# Mutating a minibinder against a Streptomyces XRE family regulator

The target is an XRE family transcriptional regulator from Streptomyces.

Target sequence: MAANNNPTVTGRRLGAELRRLREDRGMTGTQVAAELLISQAKVSHMETGRRAVSPRDVRDLCVLYGVTDQHLVDHLTALARESSRQGWWHSYGDIPHSVYLDLEAVAASIRAYESMVVPGLLQTPAYAAAVIEETIPLVTVDQAAARLKVRLRRQYRIYDLARRLHLWVVLDESALRRVVGSREIMREQLEHLHALSTEPHITVEVLPHSTGAHPGLTGQFSILEFSDTREAVVYLERFTSGLCLAKTSDVQQYSVTHARLRALALAPEQSRHFITDAIKLYAS

Starting binder sequence: GDEDEEIEKLIKELRKLIPKLDSGDVIEKIKKLLEKVEDGDPADAYFYLRILRYRLDGLDFDDDEELRRIKRIIRIILAKIKFRREEH

This is the structural model for those sequences.
């Protein structure tokens, strides 16, 4: 029987054990943060499994907590190694949207195919509100406002001069034609998209309906790449979560698919012209 | 500054218009939403107003002068409020 090697489970087990050791020592999270010169949030996130705990972190904490049992230290170190080895996502499982946001925050680039909507990083506030309100079942005002806040604030990645995200989007013509919210919302969205498409770090290539069948017919995907490790993951979006694929064969398959889609799409300048023509359709 | 004072005036005008809305299930939902915007975290007000605007625009009451005025005021406030794109 295969053991459950879910890094979230392993990371949560490690976090729970570290919290128990802290409490046995009689220390608060604030005291630990002060002693290690780290934030209280970092301590809390380590203990809840929301932040990776390295073997060095385990060693430092065990010293602080007075753990002298080398067998226990070795056990905790093994849990940290297991959590790190498997990464912080599932190869074949759904992940919470919060995990995707952590991946996006450190990504160097994103290559995406968008079949039905303008990418979230390129959305206006009004368009984003419409997407959230219409695509999330039974959304409350509180939930919608919270999701809108996250969607708009995470866009800093395309405006930040120091850590600018590079974005290559193949955008299906359908995303330019389906009215989201209203004709006014669509026009403003497409004007925004056009303006952003002139930035050197944002490439938008329109896939026209005239190409017919294409390798992206199975739907939207995003390939996130990370500069330091040259690792990549694929993310397939759902309502409130998504499927994250980290296996080399899966990443390679989607990389080939994206390259084929780019070969079928209009060049960037032609794509901007196509968008300008689409804006004219909403003018009245 | 001057932008903050102008926004405060517009919020005050919104408060005057809420009691003038007709009774009804839809109108009561709008009133509750406006109260939530007033009572919520000021840093989040922009996002609540944006959702309120979208939901109000989905209502087809073109002959309700108070509703049209509320929609217009919300649009003006949203044009004046800035939000910061930041890490979450």
């Amino acid at each position: 029987m295969a053991a459950n090697n879910n890094p979230t489970v392993t990371g949560r087990r490690l976090g729970a054990e570290l919290r128990r050791l802290r409490e046995d020592r009689g220390m608060t999270g604030t005291q630990v943060a002060a002693e290690l010169l780290i934030s209280q949030a970092k301590v809390s996130h380590m203990e809840t499994g929301r932040r990776a705990v390295s073997p060095r972190d385990v060693r430092d904490l065990c010293v602080l907590y007075g753990v002298t049992d080398q067998h226990l230290v070795d056990h905790l170190t093994a849990l940290a190694r297991e959590s790190s080895r498997q990464g912080w996502w599932h190869s074949y499982g759904d992940i919470p949207h919060s995990v995707y946001l952590d991946l996006e925050a450190v990504a160097a680039s994103i290559r995406a195919y968008e079949s039905m909507v303008v990418p979230g990083l390129l959305q206006t506030p009004a368009y984003a509100a419409a997407v959230i309100e219409e695509t999330i079942p039974l959304v409350t005002v509180d939930q919608a406002a919270a999701r809108l806040k996250v969607r708009l604030r995470r866009q800093y990645r395309i405006y930040d001069l120091a850590r600018r995200l590079h974005l290559w989007v193949v955008l299906d013509e359908s995303a330019l034609r389906r009215v989201v919210g209203s004709r006014e919302i669509m026009r403003e969205q497409l004007e925004h998209l056009h303006a952003l498409s002139t930035e050197p770090h944002i490439t938008v290539e329109v896939l026209p309906h005239s190409t017919g069948a294409h390798p992206g017919l199975t739907g939207q995907f995003s390939i996130l790449e990370f500069s330091d490790t040259r690792e990549a993951v694929v993310y397939l979006e759902r309502f409130t979560s998504g499927l994250c694929l980290a296996k080399t064969s899966d990443v390679q398959q989607y990389s080939v698919t994206h390259a084929r889609l780019r070969a079928l799409a209009l060049a960037p300048e032609q794509s901007r012209h196509f968008i300008t023509d689409a804006i004219k359709l909403y003018a009245s | 500054g001057d932008e903050d004072e102008e926004i405060e005036k517009l919020i005050k005008e919104l408060r005057k218009l809420i009691p003038k809305l007709d009774s009804g299930d839809v109108i009561e939902k709008i009133k509750k939403l406006l109260e939530k915007v007033e009572d919520g975290d000021p840093a989040d007000a922009y996002f609540y107003l944006r959702i309120l605007r979208y939901r109000l625009d989905g209502l087809d009451f073109d002959d309700d002068e108070e509703l049209r005025r509320i929609k217009r005021i919300i649009r003006i406030i949203l044009a004046k409020i800035k939000f910061r794109r930041e890490e979450h």

All structures and binding effects here are computed rather than measured, and may be mistaken.

## I to K at position 51, R to L at 85, E to Y at 87

The binder's I51, in helix 3, rests against target A129, E133, A144, A145 and L148. R85, in helix 4, contacts target R153, Q155, Y156 and Y159, while E87, in the tail, hydrogen-bonds to target Y156 and pairs with R163.

The predicted verdict is strongly detrimental, and the starting design remains the incumbent. The variant cannot be placed reliably on the target. Burying a charged lysine in a largely nonpolar patch is a plausible cause, though the other mutations may contribute.

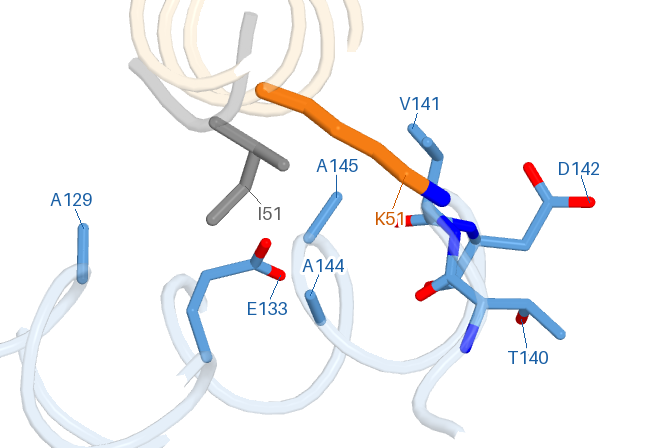
I to K at position 51, with the variant laid onto the earlier pose near target A129, A144 and A145; the old side chain is gray, the new one orange and the target's residues blue. Throughout, dashed lines are the polar contacts of just the one model drawn; only those that persist from model to model count as bonds in the text.

## F to Y at position 47, R to V at 50, Y to L at 54

All three lie along binder helix 3. F47 touches target A145, L148, K149, L152 and R153; R50 touches P125 and L148; and Y54 lies against A130 and E133, with a hydrogen bond to E134.

The modelled interaction gains strength, and this variant becomes the incumbent. Y47 keeps the old ring's partners except target R153. V50 adds target A126, and L54 adds A129 while giving up the hydrogen bond. New links also form from binder R53, D57 and R75 to target E188, S182 and E184, respectively, although binder K36 and I51 lose some packing. Compact nonpolar side chains may seat the helix better on this alanine-rich surface, but no single mutation can be credited.

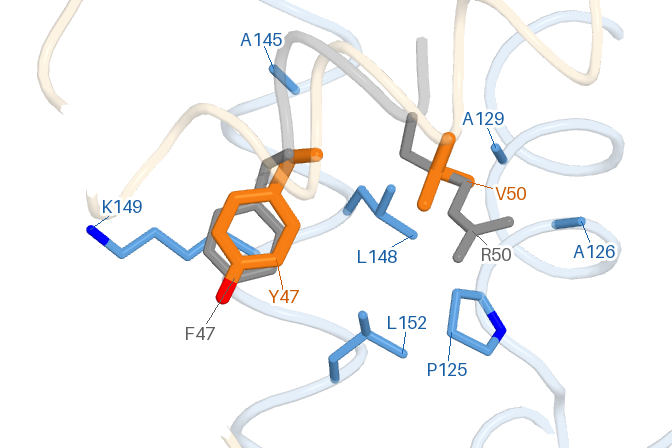
F to Y at position 47 and R to V at 50, with target P125, A126, A145, L148, K149 and L152.

## L to A at position 33, R to H at 53, L to I at 54

L33, in binder helix 2, leans on target V141. In helix 3, R53 forms a salt bridge with target E188, and L54 covers A129, A130 and E133.

The prediction is a loss, so the incumbent stands. A33 only grazes target V141, H53 finds no lasting partner, and I54 exchanges target A130 for A126, which binder V50 releases. Reduced packing, the missing charge pair or the altered branching could each be responsible.

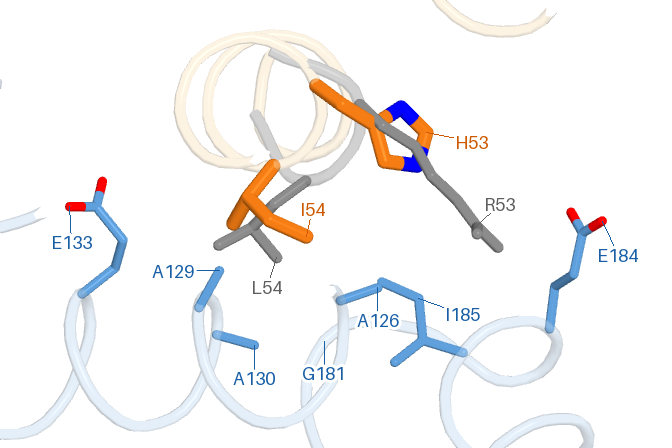
L to I at position 54 and R to H at 53, near target A126, A129, A130, E133 and I185.

## R to Q at position 55

R55, in binder helix 3, makes a salt bridge with target E133.

The mutation is predicted to be beneficial and is carried forward. Q55 only brushes E133, but binder K29 takes over the salt bridge, and both K29 and K32 settle against target V141. The shorter, neutral side chain probably makes room for helix 2 to engage. Removing a salt bridge need not be costly when a neighbor can replace it.

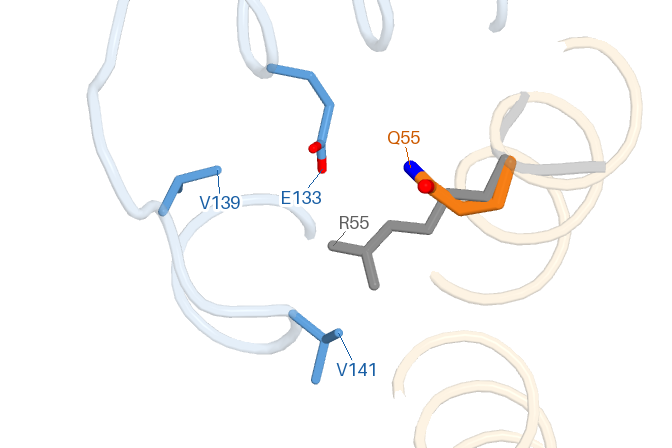
R to Q at position 55, with target E133, V139 and V141.

## V to R at position 26, G to K at 58, E to Q at 87

V26 in binder helix 2 and G58 in helix 3 have no persistent contact with the target. Neither, in the incumbent, does E87 in the tail.

The computed interaction is stronger than the incumbent's, and all three mutations are kept. K58 forms salt bridges with target E133 and E134, R26 just reaches E133, and Q87 stays free. Binder Q55 now hydrogen-bonds to E133, and R53 lies against target I185. Positive charge beside two adjacent glutamates is the likeliest explanation, although the lysine is not tested alone.

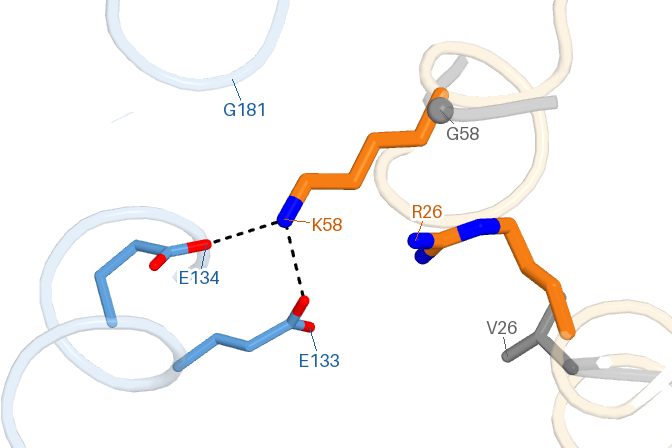
G to K at position 58 and V to R at 26, with target E133, E134 and G181.

## E to N at position 28, L to M at 52, D to A at 57

E28 in binder helix 2 and L52 in helix 3 do not engage the target. D57, also in helix 3, hydrogen-bonds to target S182 and touches I185, but sits near the like charge of E184.

The predicted verdict is neutral, and the incumbent is retained. N28 and M52 stay uninvolved, A57 skims S182 and I185, and binder R53 slips off I185. Relief from charge repulsion may offset the lost hydrogen bond.

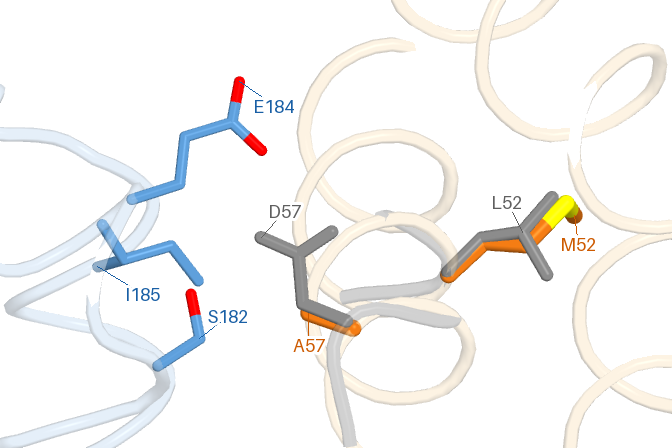
D to A at position 57 and L to M at 52, with target S182, E184 and I185.

## I to L at position 51

In the incumbent, the binder's I51 sits against target A144 and A145.

The change is predicted to be inconsequential and is not adopted. L51 meets the same alanines, which suggests that the site accepts either branching pattern in a nonpolar side chain of this size.

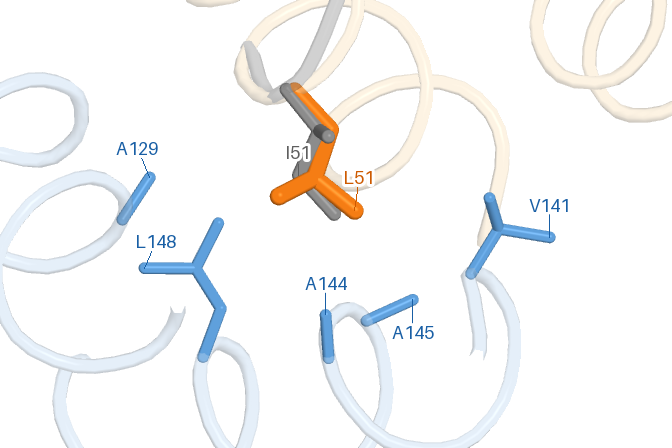
I to L at position 51, among target A129, V141, A144, A145 and L148.

## L to F at position 33, Y to Q at 47, D to Y at 57

The binder's L33 touches target V141, Y47 spans A145, L148, K149 and L152, and D57 lies against S182 and I185.

The modelled interaction loses much of its strength, leaving the incumbent in place. F33 still meets V141, but Q47 no longer reaches L152, and Y57 abandons S182 to lie against E184 and I185. Binder I51 gains target L148, while K29, R53 and L54 each lose packing. Glutamine is probably a poor substitute for a ring over leucines, and the two new aromatic side chains may also crowd the fit.

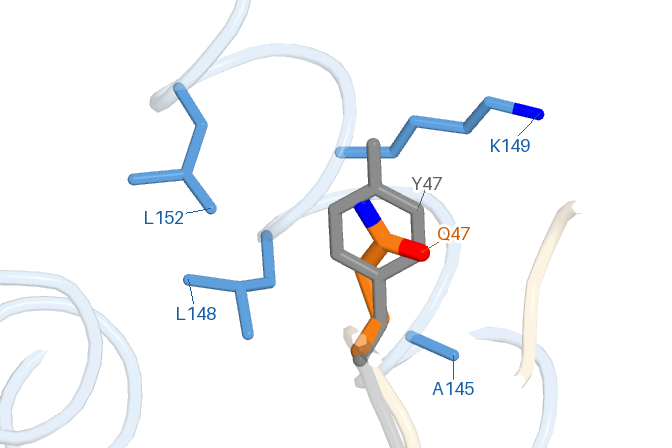
Y to Q at position 47, with target A145, L148, K149 and L152.

## D to K at position 25, R to D at 53, R to K at 75

D25, in binder helix 2, has no target partner. R53 touches target I185 and pairs with E188, while R75, in helix 4, pairs with E184.

The computed verdict is a loss, and the incumbent stays. None of the new residues holds a contact, and binder V50, L54 and D57 lose their links to target A126, G181 and S182, respectively. Removing both salt bridges and bringing an aspartate toward the target's glutamates probably loosens this edge of the interface.

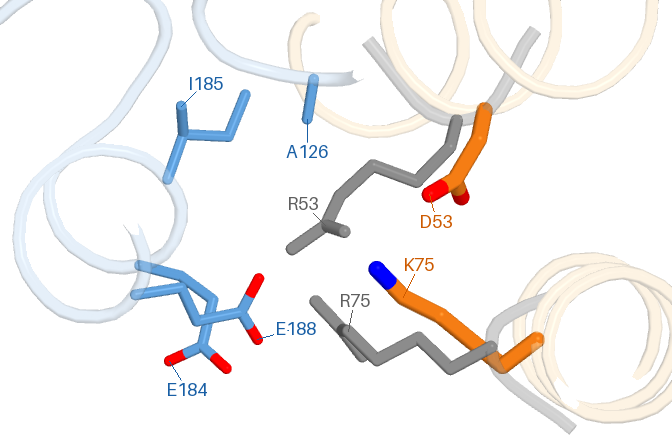
R to D at position 53 and R to K at 75, with target E184, I185 and E188.

## K to A at position 9, D to P at 41, R to K at 68

These binder residues lie in helix 1, a loop and helix 4, respectively, and none is in sustained contact with the target.

The predicted effect is negligible, so the mutations are dropped. The replacements also stay clear of the target, which probably explains the tolerance. Binder R53 gains a salt bridge to target E184 without evident benefit.

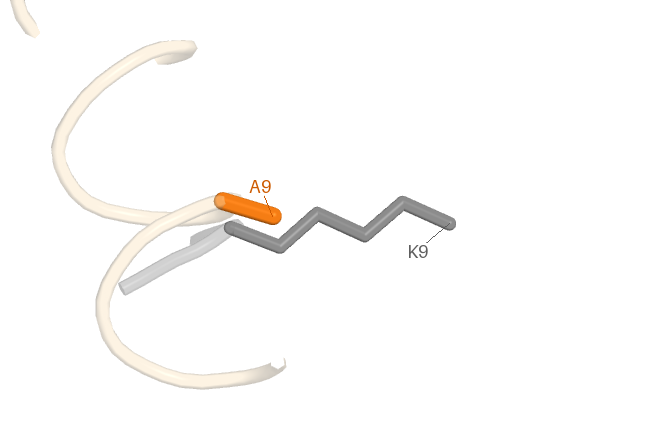
K to A at position 9, with no target residue close enough to be drawn.

## E to N at position 28, A to S at 43, R to A at 53

The binder's E28 and A43, the latter in helix 3, make no regular target contact. R53 engages target I185 and E188.

The modelled interaction keeps the strength of the incumbent, which is retained. None of the replacements engages the target, and the binder's links to target A126, G181 and S182 disappear again. The contacts do not explain why this costs so little. R53 appears dispensable here, so its removal alone is unlikely to account for the earlier losses.

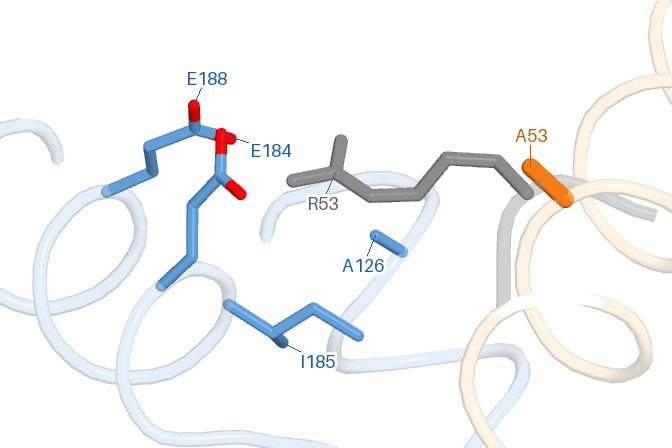
R to A at position 53, with target A126, E184, I185 and E188.

## K to A at position 12

K12 lies in binder helix 1, away from the interface.

The prediction is neutral, and the incumbent is unchanged. A12 is likewise out of reach, so the mutation presumably has little to disturb.

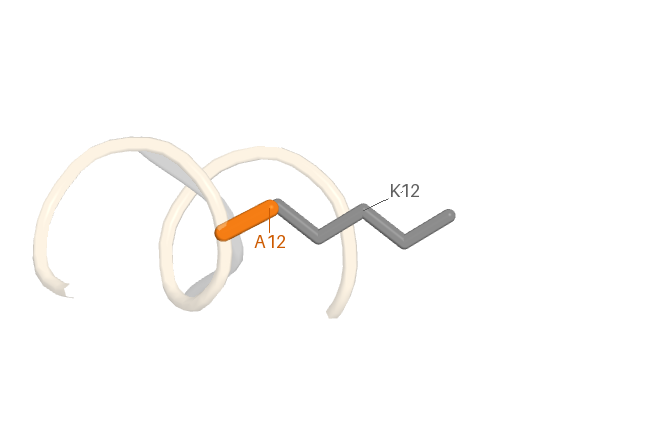
K to A at position 12, with no target residue near enough to appear.

## Y to F at position 46, Y to G at 47, K to D at 58

In binder helix 3, Y46 lightly touches target P125 and L152, Y47 covers A145, L148, K149 and L152, and K58 pairs with E133 and E134.

The variant is predicted to be severely detrimental and is discarded. No dependable bound arrangement emerges. Glycine removes the ring at 47 and tends to destabilize helices, while aspartate at 58 would face two like charges. Either could plausibly undo the interface.

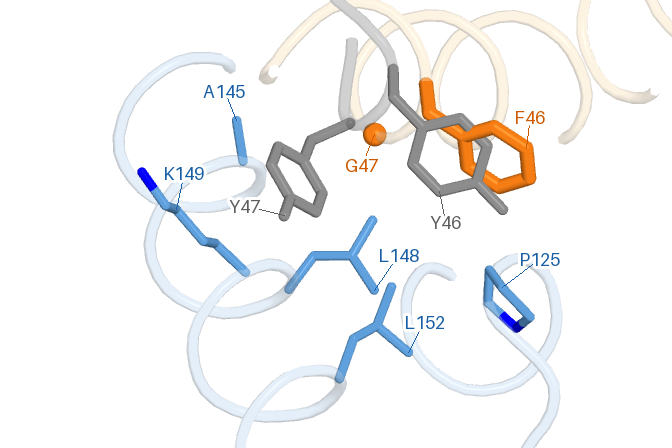
Y to G at position 47 and Y to F at 46, with the variant laid onto the earlier pose near target P125, A145, L148, K149 and L152.

## V to M at position 50, I to V at 51, K to R at 58

The binder's V50 fits against target P125, A126 and L148, I51 against A144 and A145, and K58 bridges to E133 and E134.

The computed interaction is weaker than the incumbent's, and the variant is set aside. M50 and R58 keep their partners, but V51 loses target A145. Binder R53, L54 and D57 also lose links to target I185, G181 and S182, respectively. A longer side chain at 50 beside a shorter one at 51 may tilt the helix, so even conservative mutations can add up to a poorer fit.

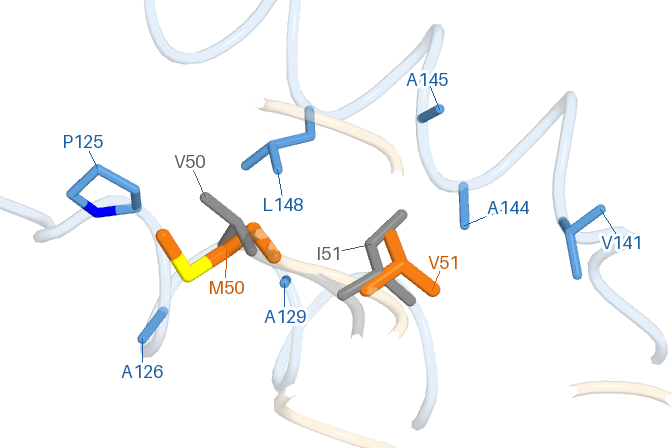
V to M at position 50 and I to V at 51, with target P125, A126, A144, A145 and L148.

## L to I at position 33

The binder's L33 rests on target V141.

The predicted verdict is neutral, so leucine stays. I33 preserves the contact, suggesting that either isomer supplies enough nonpolar surface.

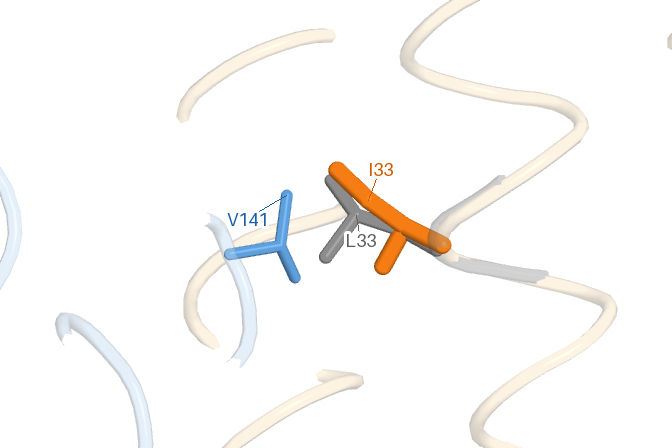
L to I at position 33, beside target V141.

## G to A at position 40, R to S at 53, R to K at 75

G40 lies in a binder loop without a target partner. R53 contacts target I185 and E188, and R75 pairs with E184.

The variant is predicted to be detrimental, and the incumbent holds. A40 and S53 do not engage the target, though K75 keeps its salt bridge. Binder V50 loses target A126, and L54 loses E133 and G181. Both variants with lysine at 75 fare worse, hinting that arginine suits this position, but both also carry other mutations.

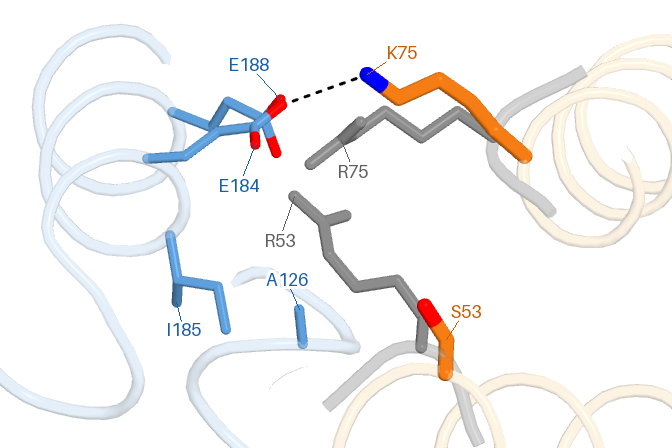
R to K at position 75 and R to S at 53, with target E184, I185 and E188.

## The best design

Final binder sequence: GDEDEEIEKLIKELRKLIPKLDSGDRIEKIKKLLEKVEDGDPADAYYYLVILRLQLDKLDFDDDEELRRIKRIIRIILAKIKFRREQH

This design carries V to R at position 26, F to Y at 47, R to V at 50, Y to L at 54, R to Q at 55, G to K at 58 and E to Q at 87. It is predicted to bind far better than the starting design, and its interface is modelled with confidence.

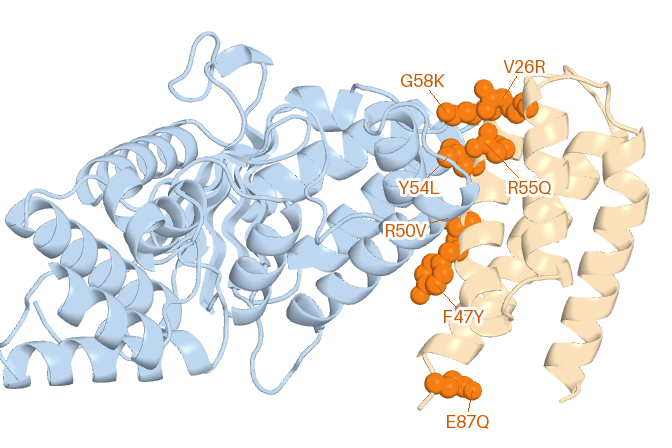
The final complex, with the target pale blue, the binder pale orange and the side chains that differ from the start as orange spheres.

## What the target wants from a binder

The predictions favor a nonpolar face on binder helix 3: an aromatic ring at 47 over target A145, L148, K149 and L152; valine at 50 against P125, A126 and L148; isoleucine or leucine at 51 against A144 and A145; and leucine at 54 over A129 and A130. Leucine or isoleucine at binder position 33 covers target V141.

Around this core, they favor neutral glutamine over arginine at binder position 55, positive charge at 58 facing target E133 and E134, and, tentatively, arginine at 75 facing E184. Binder K36 and Y48 meet target D142, and binder D44 pairs with target K149, though these positions are untested. The polar contacts of binder R53 and D57 appear optional, since variants with alanine at either position hold their ground.

The changes to avoid are inferred from variants with several mutations. The predictions argue against losing the ring at binder position 47, placing a charge at 51, shrinking 33 or 51, adding bulk at 50 or 57, and pointing acidic side chains from 53 or 58 toward the target's glutamates.